# Nanobody Substitutions Against a CMP/dCMP-Type Deaminase Domain Protein

The target is the CMP/dCMP-type deaminase domain-containing protein from a Euryarchaeota archaeon.

Target sequence: MGKIERPSLESLIMDFTMSLTRRATCKRFQVGCVITSEDMTQIYGFGYNGTAKGLSHDDCRADQQGLCGCVHAEVNALIKVRANDPRKVVFVTAQPCVTCAKAIVNSGVSKVYYRATYRSDEGLDVVRKVGIDVERV

Starting nanobody, numbered sequentially along the chain: QVQLQESGGGLVQPGGSLRLSCAASGFTFSKYDMRWYRQAPGEEREFVAFISDDASYTNYADSVKGRFTISRDNGKNTLYLQMNSLKPEDTAVYFCVAETKKGRRSWGQGTQVTVSS

Predicted starting complex, target first:
Amino acid sequence: MGKIERPSLESLIMDFTMSLTRRATCKRFQVGCVITSEDMTQIYGFGYNGTAKGLSHDDCRADQQGLCGCVHAEVNALIKVRANDPRKVVFVTAQPCVTCAKAIVNSGVSKVYYRATYRSDEGLDVVRKVGIDVERV
Amino acid sequence: QVQLQESGGGLVQPGGSLRLSCAASGFTFSKYDMRWYRQAPGEEREFVAFISDDASYTNYADSVKGRFTISRDNGKNTLYLQMNSLKPEDTAVYFCVAETKKGRRSWGQGTQVTVSS
């Protein structure tokens, strides 16, 4: 009998994180984020970008630069974490902006996985500068 | 060890086209993300374009979007940059960059592109 090759945990979790983008309510970008334990066997929380809970999606101004009022996927995921784990793993479908990168730095994170890149690595540079491991998957 | 050799640079008139190539060796090319950067005299290196290891995702600097196209042939271990509608401000040394998934970069020696009448 042949052996069955298994996908890596990080690739499976990134696929799930990519699926979350279909729930995003932002008109410009659809982003998902998942927060896990260091061994990736526990999901502490997840999120996708959208307006604040209870507000209308019709108020989205993402078509005007700098006016999007959506809560970013990373913030939506991080605020749901109840575990007091200093070495969490973040999965995000696009590299984080500087603001979300700072939130990640302050949240007890040891590793960031991302899929899509931007023109600039400014957010990733923030994460790397404090010694958090970063990998595209 | 990563080896990158750019070619295809030269002198071209405004509105012209050039195709840059980057021959890669010493590593598994299909496992690496690739970038083009450029540097004009007296300026910092500037991002131009990105292509993922499997070519499923590309991204461009605003200044070149719609005019430049990054591509790769993993069977030939070669990265390309098609540059159309060239402008004098595109004059620079262009660098091929190989990047690990962890963000470590290896740089080529560069090829000069000069756009002038």

Every structure and every outcome below was computed by a model; none was measured in a laboratory.

## F50E + S52T

Both substitutions fell in CDR2 of the nanobody: phenylalanine to glutamate at 50 and serine to threonine at 52. The mutant was computed to be favorable. F50 had rested against the target's T117 and R136. E50 instead hydrogen-bonded with T117, including its backbone, and formed a salt bridge with R136. S52 had only brushed R136, and T52 made no lasting contact. The whole pose moved, costing the D53 salt bridge with R136 but giving R35 a hydrogen bond to T117. A negative charge facing an arginine is a likely contributor, though the pair was not separated. The double mutant became the parent.

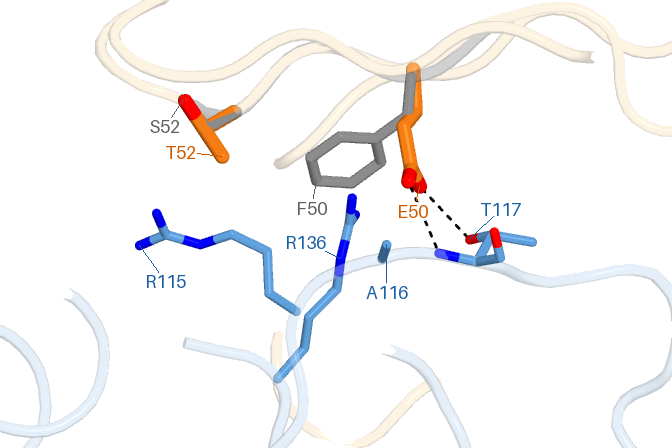
F50E + S52T, with the starting nanobody laid onto the new pose: old side chains gray, new ones orange, and the target's R115, A116, T117 and R136 blue. Throughout, dashed lines are the polar contacts of just the one model drawn; the text follows the consensus of the predictions, so the two can differ.

## E50F

This substitution put phenylalanine back at position 50, now beside T52. It was computed to be strongly unfavorable. In the parent, E50 held the target's T117 through hydrogen bonds and R136 through a salt bridge, and phenylalanine's side chain can form neither. The model could not place the mutant reliably, so its new contacts cannot be read. Losing the charge probably hurt, but the starting design also carried F50 and was placed with confidence, so the contacts explain only part of the result. E50 stayed in the parent.

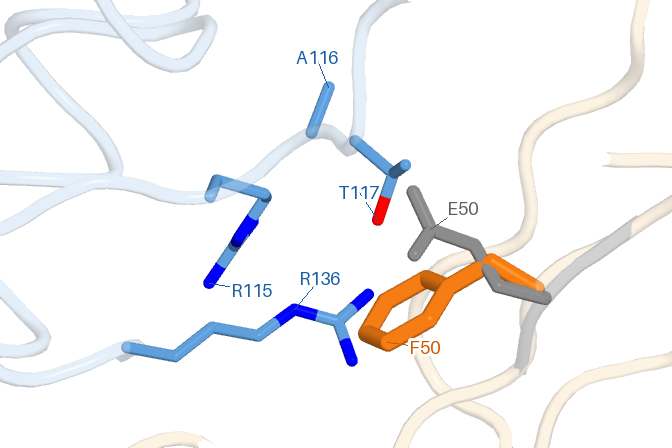
E50F laid onto the earlier design's pose, with the target's R115, A116, T117 and R136.

## R35W

Position 35 lies in CDR1, and here arginine gave way to tryptophan. The mutant was computed to be strongly unfavorable. R35 had hydrogen-bonded to the target's T117 while sitting close to R136, a residue of the same charge. Tryptophan removed that repulsion, yet no trustworthy pose emerged. Its large aromatic ring may simply have been too big for this spot. The parent kept R35.

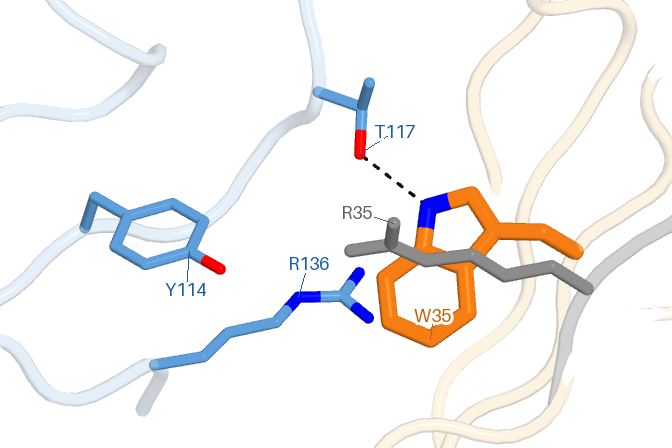
R35W, with the target's Y114, T117 and R136.

## R35Y + G103L

One substitution placed tyrosine at CDR1 position 35; the other placed leucine at CDR3 position 103. Together they were computed to be strongly unfavorable. In the parent, R35 hydrogen-bonded to the target's T117 near the like-charged R136, while G103 made only slight contact with R128. The mutant's pose was too uncertain to show what replaced these contacts. Both changes added bulk or an aromatic ring where there had been none, but this pair cannot say which one did the damage. Neither was carried forward.

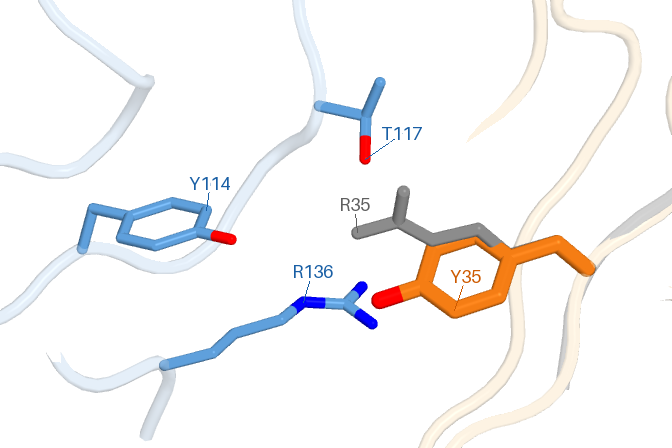
R35Y laid onto the earlier design's pose, with the target's Y114, T117 and R136.

## R35L

Arginine 35 was exchanged for leucine, with nothing else altered. This mutant was computed to be favorable. The hydrogen bond from R35 to the target's T117 disappeared, and L35 only grazed T117 and R136. In return, the positive charge beside R136 was gone, and E50 now also rested against A116. Relief from that repulsion is a plausible reason. Since tryptophan removed the charge too and fared badly, a side chain of modest size without a ring seems to matter as well. L35 entered the parent.

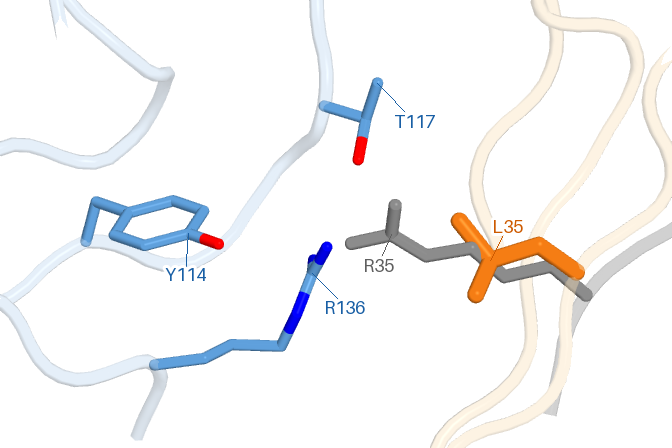
R35L, with the target's Y114, T117 and R136.

## L35W + G103E

Tryptophan was placed at position 35, this time replacing leucine, and glutamate replaced glycine at 103. The pair was computed to be strongly unfavorable. Before the change, L35 lightly touched the target's T117 and R136, and G103 lightly touched R128. Afterward the model offered no dependable placement. Tryptophan at 35 had already failed alone in the arginine background, so its bulk is a reasonable suspect, but the effect of E103 remains unknown. The parent kept L35 and G103.

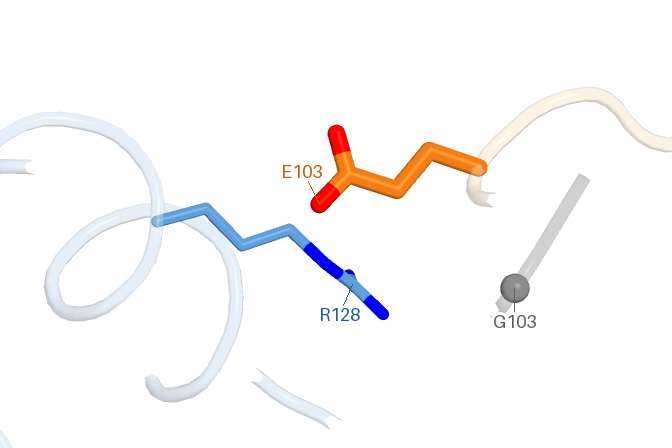
G103E laid onto the earlier design's pose, with the target's R128.

## G103V

A single substitution in CDR3 gave glycine 103 a small, branched, nonpolar side chain. It was computed to be strongly favorable. G103 had scarcely met the target's R128, whereas V103 settled against Y114. Elsewhere, Y37 gained a hydrogen bond to D121 and E99 came to lie against R136. There were costs: D33 lost its salt bridge with R136, and both E50 and Y57 gave up some packing. The likeliest reason is that valine supplied a nonpolar surface for Y114's ring where glycine had no side chain to offer. V103 joined the parent.

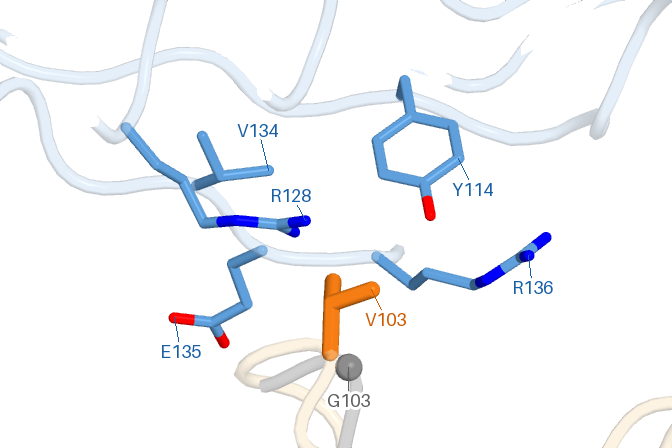
G103V, with the target's Y114, R128, V134, E135 and R136.

## Y57G + R105S

Two side chains were cut back here: tyrosine 57 in CDR2 to glycine, and arginine 105 in CDR3 to serine. The mutant was computed to be strongly unfavorable. Y57 had lain against the target's R115. R105 had formed a salt bridge with D121, although it also sat near the like-charged R136. Glycine offers no side chain for packing and serine carries no charge, so both losses may have counted. No reliable pose was available to weigh one against the other, and the parent was unchanged.

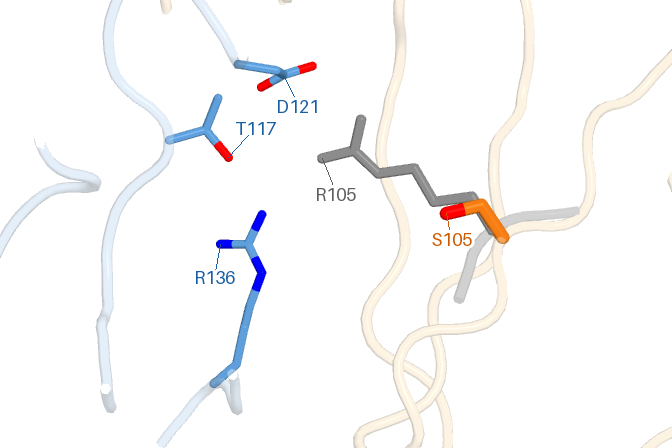
R105S laid onto the earlier design's pose, with the target's T117, D121 and R136.

## Y57F + K101R

These were two conservative substitutions, tyrosine to phenylalanine in CDR2 and lysine to arginine in CDR3. The mutant was computed to be neither favorable nor unfavorable. F57 kept the packing on the target's R115 and added A116. R101 preserved the backbone-to-backbone hydrogen bond with R136 and also leaned on E135. Ring and charge were both retained, which fits the flat result, although two opposing effects could have canceled. The parent kept Y57 and K101.

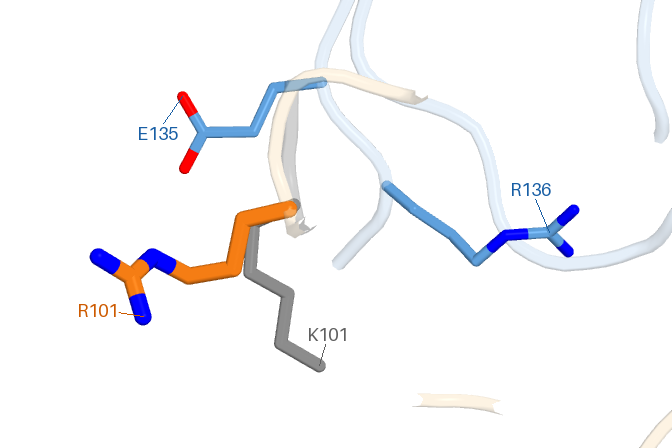
K101R, with the target's E135 and R136.

## V103I

Valine 103 was lengthened by one carbon to isoleucine. The mutant was computed to be unfavorable. On paper the contacts at this position grew: V103 had packed on the target's Y114, and I103 packed on Y114, R128 and R136. However, E99 lost its packing against R136. The extra bulk may have disturbed that neighbor, though the contacts do not prove it. The lesson is that more contact from one side chain need not mean a better predicted interface. V103 was retained.

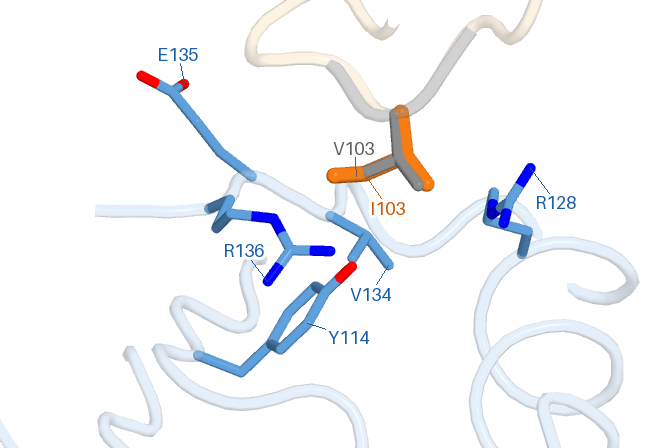
V103I, with the target's Y114, R128, V134, E135 and R136.

## E99G

In CDR3, glutamate 99 was reduced to glycine. This was computed to be strongly unfavorable. E99 had both packed on the target's R136 and formed a salt bridge with it, while G99 made no lasting contact with the target. D33 regained a salt bridge with R136, and R105 no longer sat near that like-charged residue, yet neither change made up the deficit. Loss of the negative charge at 99 is the most direct explanation. E99 stayed.

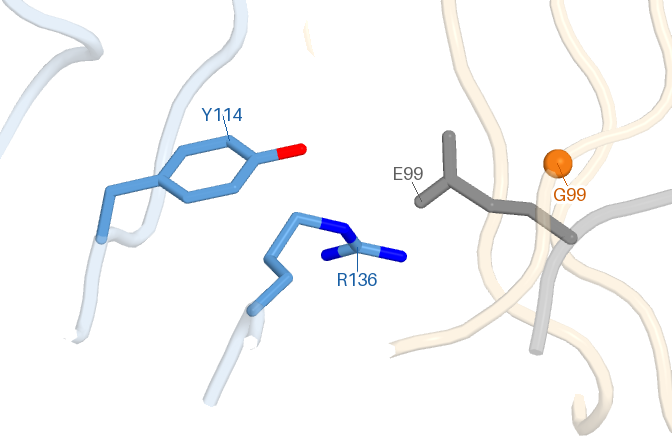
E99G, with the target's Y114 and R136.

## V103Q + R105N

Both substitutions put a neutral, polar amide side chain into CDR3, glutamine at 103 and asparagine at 105. Together they were computed to be strongly unfavorable. V103 had packed on the target's Y114, and R105 had held D121 in a salt bridge. Glutamine is a poorer match for a nonpolar contact, and asparagine cannot provide the positive charge. Either could be responsible, because the mutant had no trustworthy pose and the two were never tried apart. The parent carried on with V103 and R105.

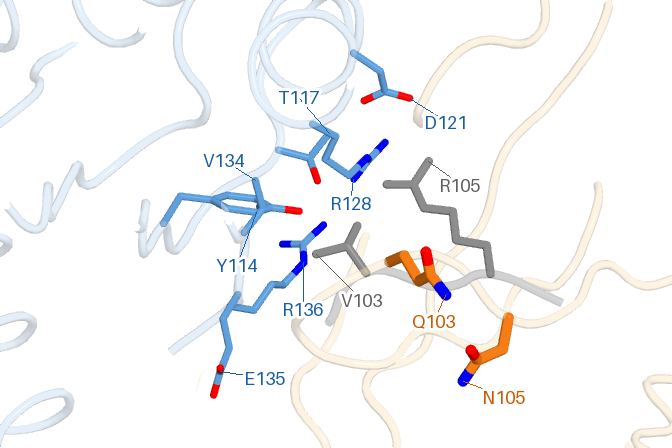
V103Q + R105N laid onto the earlier design's pose, with the target's Y114, T117, D121, R128, V134, E135 and R136.

## E50F + R104N

Phenylalanine returned to position 50, joined by asparagine for arginine at CDR3 position 104. The mutant was computed to be strongly unfavorable. E50 had been hydrogen-bonded to the target's T117 and paired with R136, whereas R104 had no steady contact with the target. The model again failed to settle on a placement. Because E50F had given the same result alone in an earlier parent, losing the glutamate is the likelier cause, but a contribution from N104 cannot be excluded. Both parent residues remained.

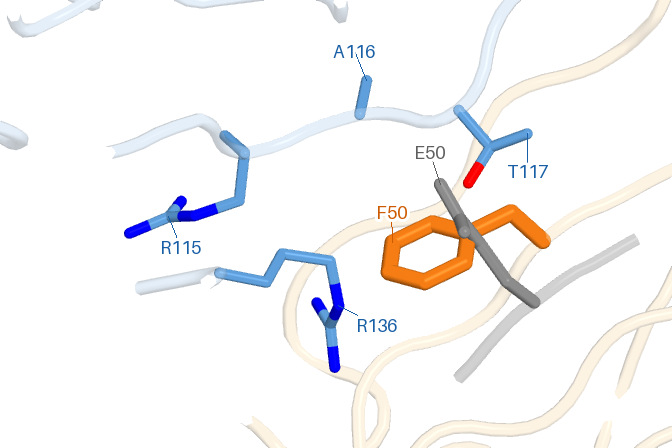
E50F, with the target's R115, A116, T117 and R136.

## L35Y

Leucine 35 in CDR1 was replaced by tyrosine, this time with no accompanying change. The mutant was computed to be strongly unfavorable. L35 made only light contact with the target's T117 and R136, so little direct contact was at stake, and the lack of a confident pose hides what tyrosine did. As with tryptophan, an aromatic ring appears too large for this position. L35 was kept.

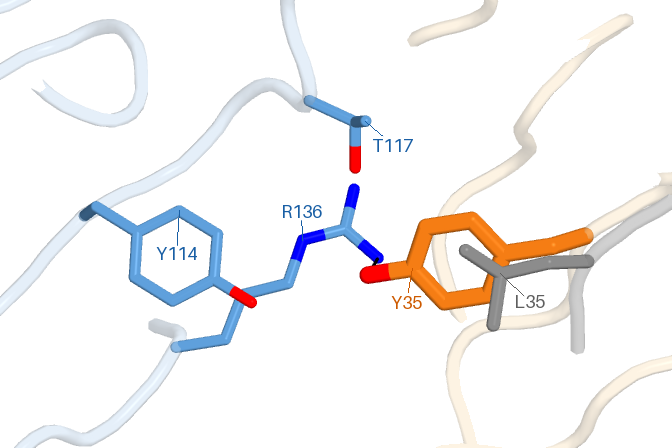
L35Y, with the target's Y114, T117 and R136.

## N59T + K102I

Asparagine 59 in CDR2 became threonine, and lysine 102 in CDR3 became isoleucine. The pair was computed to be strongly unfavorable. The N59 side chain had hydrogen-bonded to the backbone of the target's T117. K102 had formed salt bridges with D133 and E135, despite lying near the like-charged K111. Isoleucine has no charge with which to answer those two acids, a probable part of the loss. What threonine contributed could not be told from an unreliable pose. Neither substitution was kept.

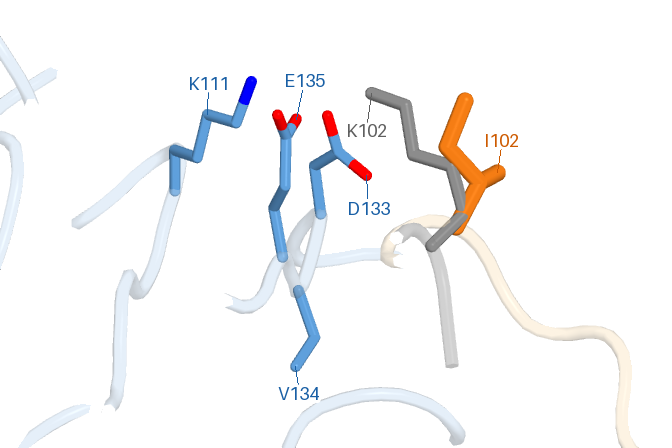
K102I laid onto the earlier design's pose, with the target's K111, D133, V134 and E135.

## V103A + R105K

Valine 103 was trimmed to alanine, while arginine 105 was swapped for lysine, which has the same charge. The mutant was computed to be unfavorable. A103 still packed on the target's Y114 and its backbone hydrogen-bonded to R128; K105 kept the salt bridge with D121. Around them, Y37 lost its hydrogen bond to D121, E99 its packing on R136, and K102 its salt bridge with E135. Alanine's smaller nonpolar surface may have been part of the cause, but the pair leaves the blame shared. The parent stood.

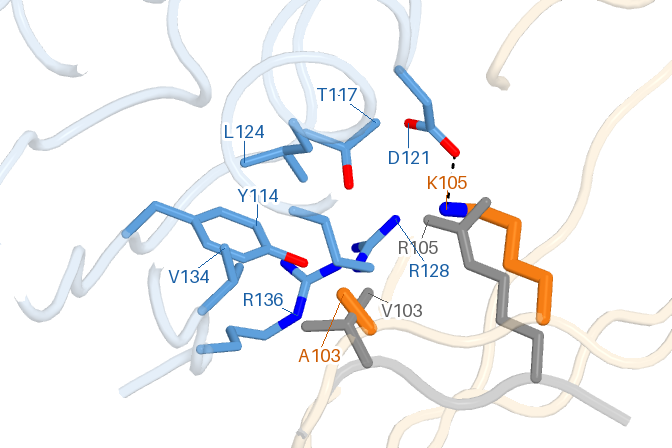
V103A + R105K, with the target's Y114, T117, D121, L124, R128, V134 and R136.

## D33N + Y57W

In CDR1, aspartate 33 became asparagine; in CDR2, tyrosine 57 became tryptophan. This mutant was computed to be favorable. Position 33 touched the target's R136 only faintly both before and after. W57 kept the packing on R115 and extended it to A116, which suits its larger aromatic surface. Against that, E99 lost its packing on R136 and K102 its salt bridge with D133. The wider contact at 57 may have helped, but the two substitutions were not tested separately. Both were carried forward.

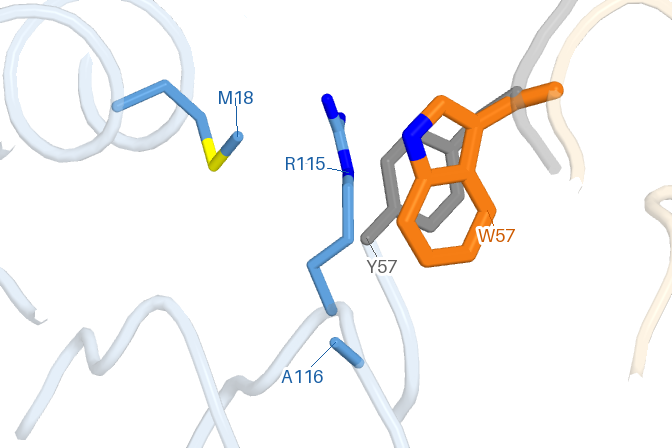
Y57W, with the target's M18, R115 and A116.

## The Resulting Design

The best design carried D33N, R35L, F50E, S52T, Y57W and G103V, and was computed to be strongly favorable relative to the starting nanobody.

Final nanobody: QVQLQESGGGLVQPGGSLRLSCAASGFTFSKYNMLWYRQAPGEEREFVAEITDDASWTNYADSVKGRFTISRDNGKNTLYLQMNSLKPEDTAVYFCVAETKKVRRSWGQGTQVTVSS

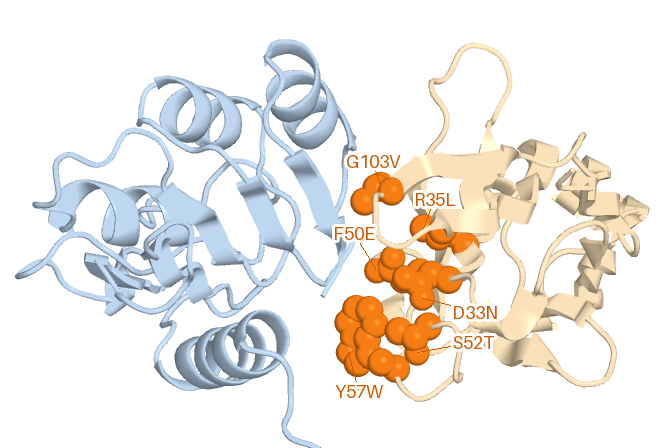
The whole final complex, with the target pale blue, the nanobody pale orange, and the side chains that differ from the start shown as orange spheres.

## What This Target Wants from a Binder

The predictions favor a binder that answers the target's charges with opposite ones and fills the space beside Y114 with a small nonpolar side chain.

The target's R136 calls for acid. Glutamate at nanobody positions 50 and 99 served it, and removing either was strongly unfavorable in the model. E50 also held T117, as did N59, though N59 was only tested alongside a change at 102. The target's acids call for positive charge: R105 faced D121, and K102 faced E135. Neutral replacements at both positions did badly, but always in pairs, so that lesson is probable rather than proven.

Position 103 favored valine. Glycine was much poorer and isoleucine was worse, while alanine, leucine, glutamate and glutamine all appeared in unfavorable pairs. Position 35 favored leucine over arginine, and both tryptophan and tyrosine failed there even as single substitutions. Position 57 appears to want an aromatic ring over R115 and A116. Tyrosine and phenylalanine were serviceable and tryptophan came with a gain, but each replacement had a partner.

What to avoid, then, is a large ring at 35, extra bulk at 103, and loss of the acids at 50 and 99. Contact lists alone are also a weak guide: isoleucine at 103 touched more of the target and was still predicted to be worse.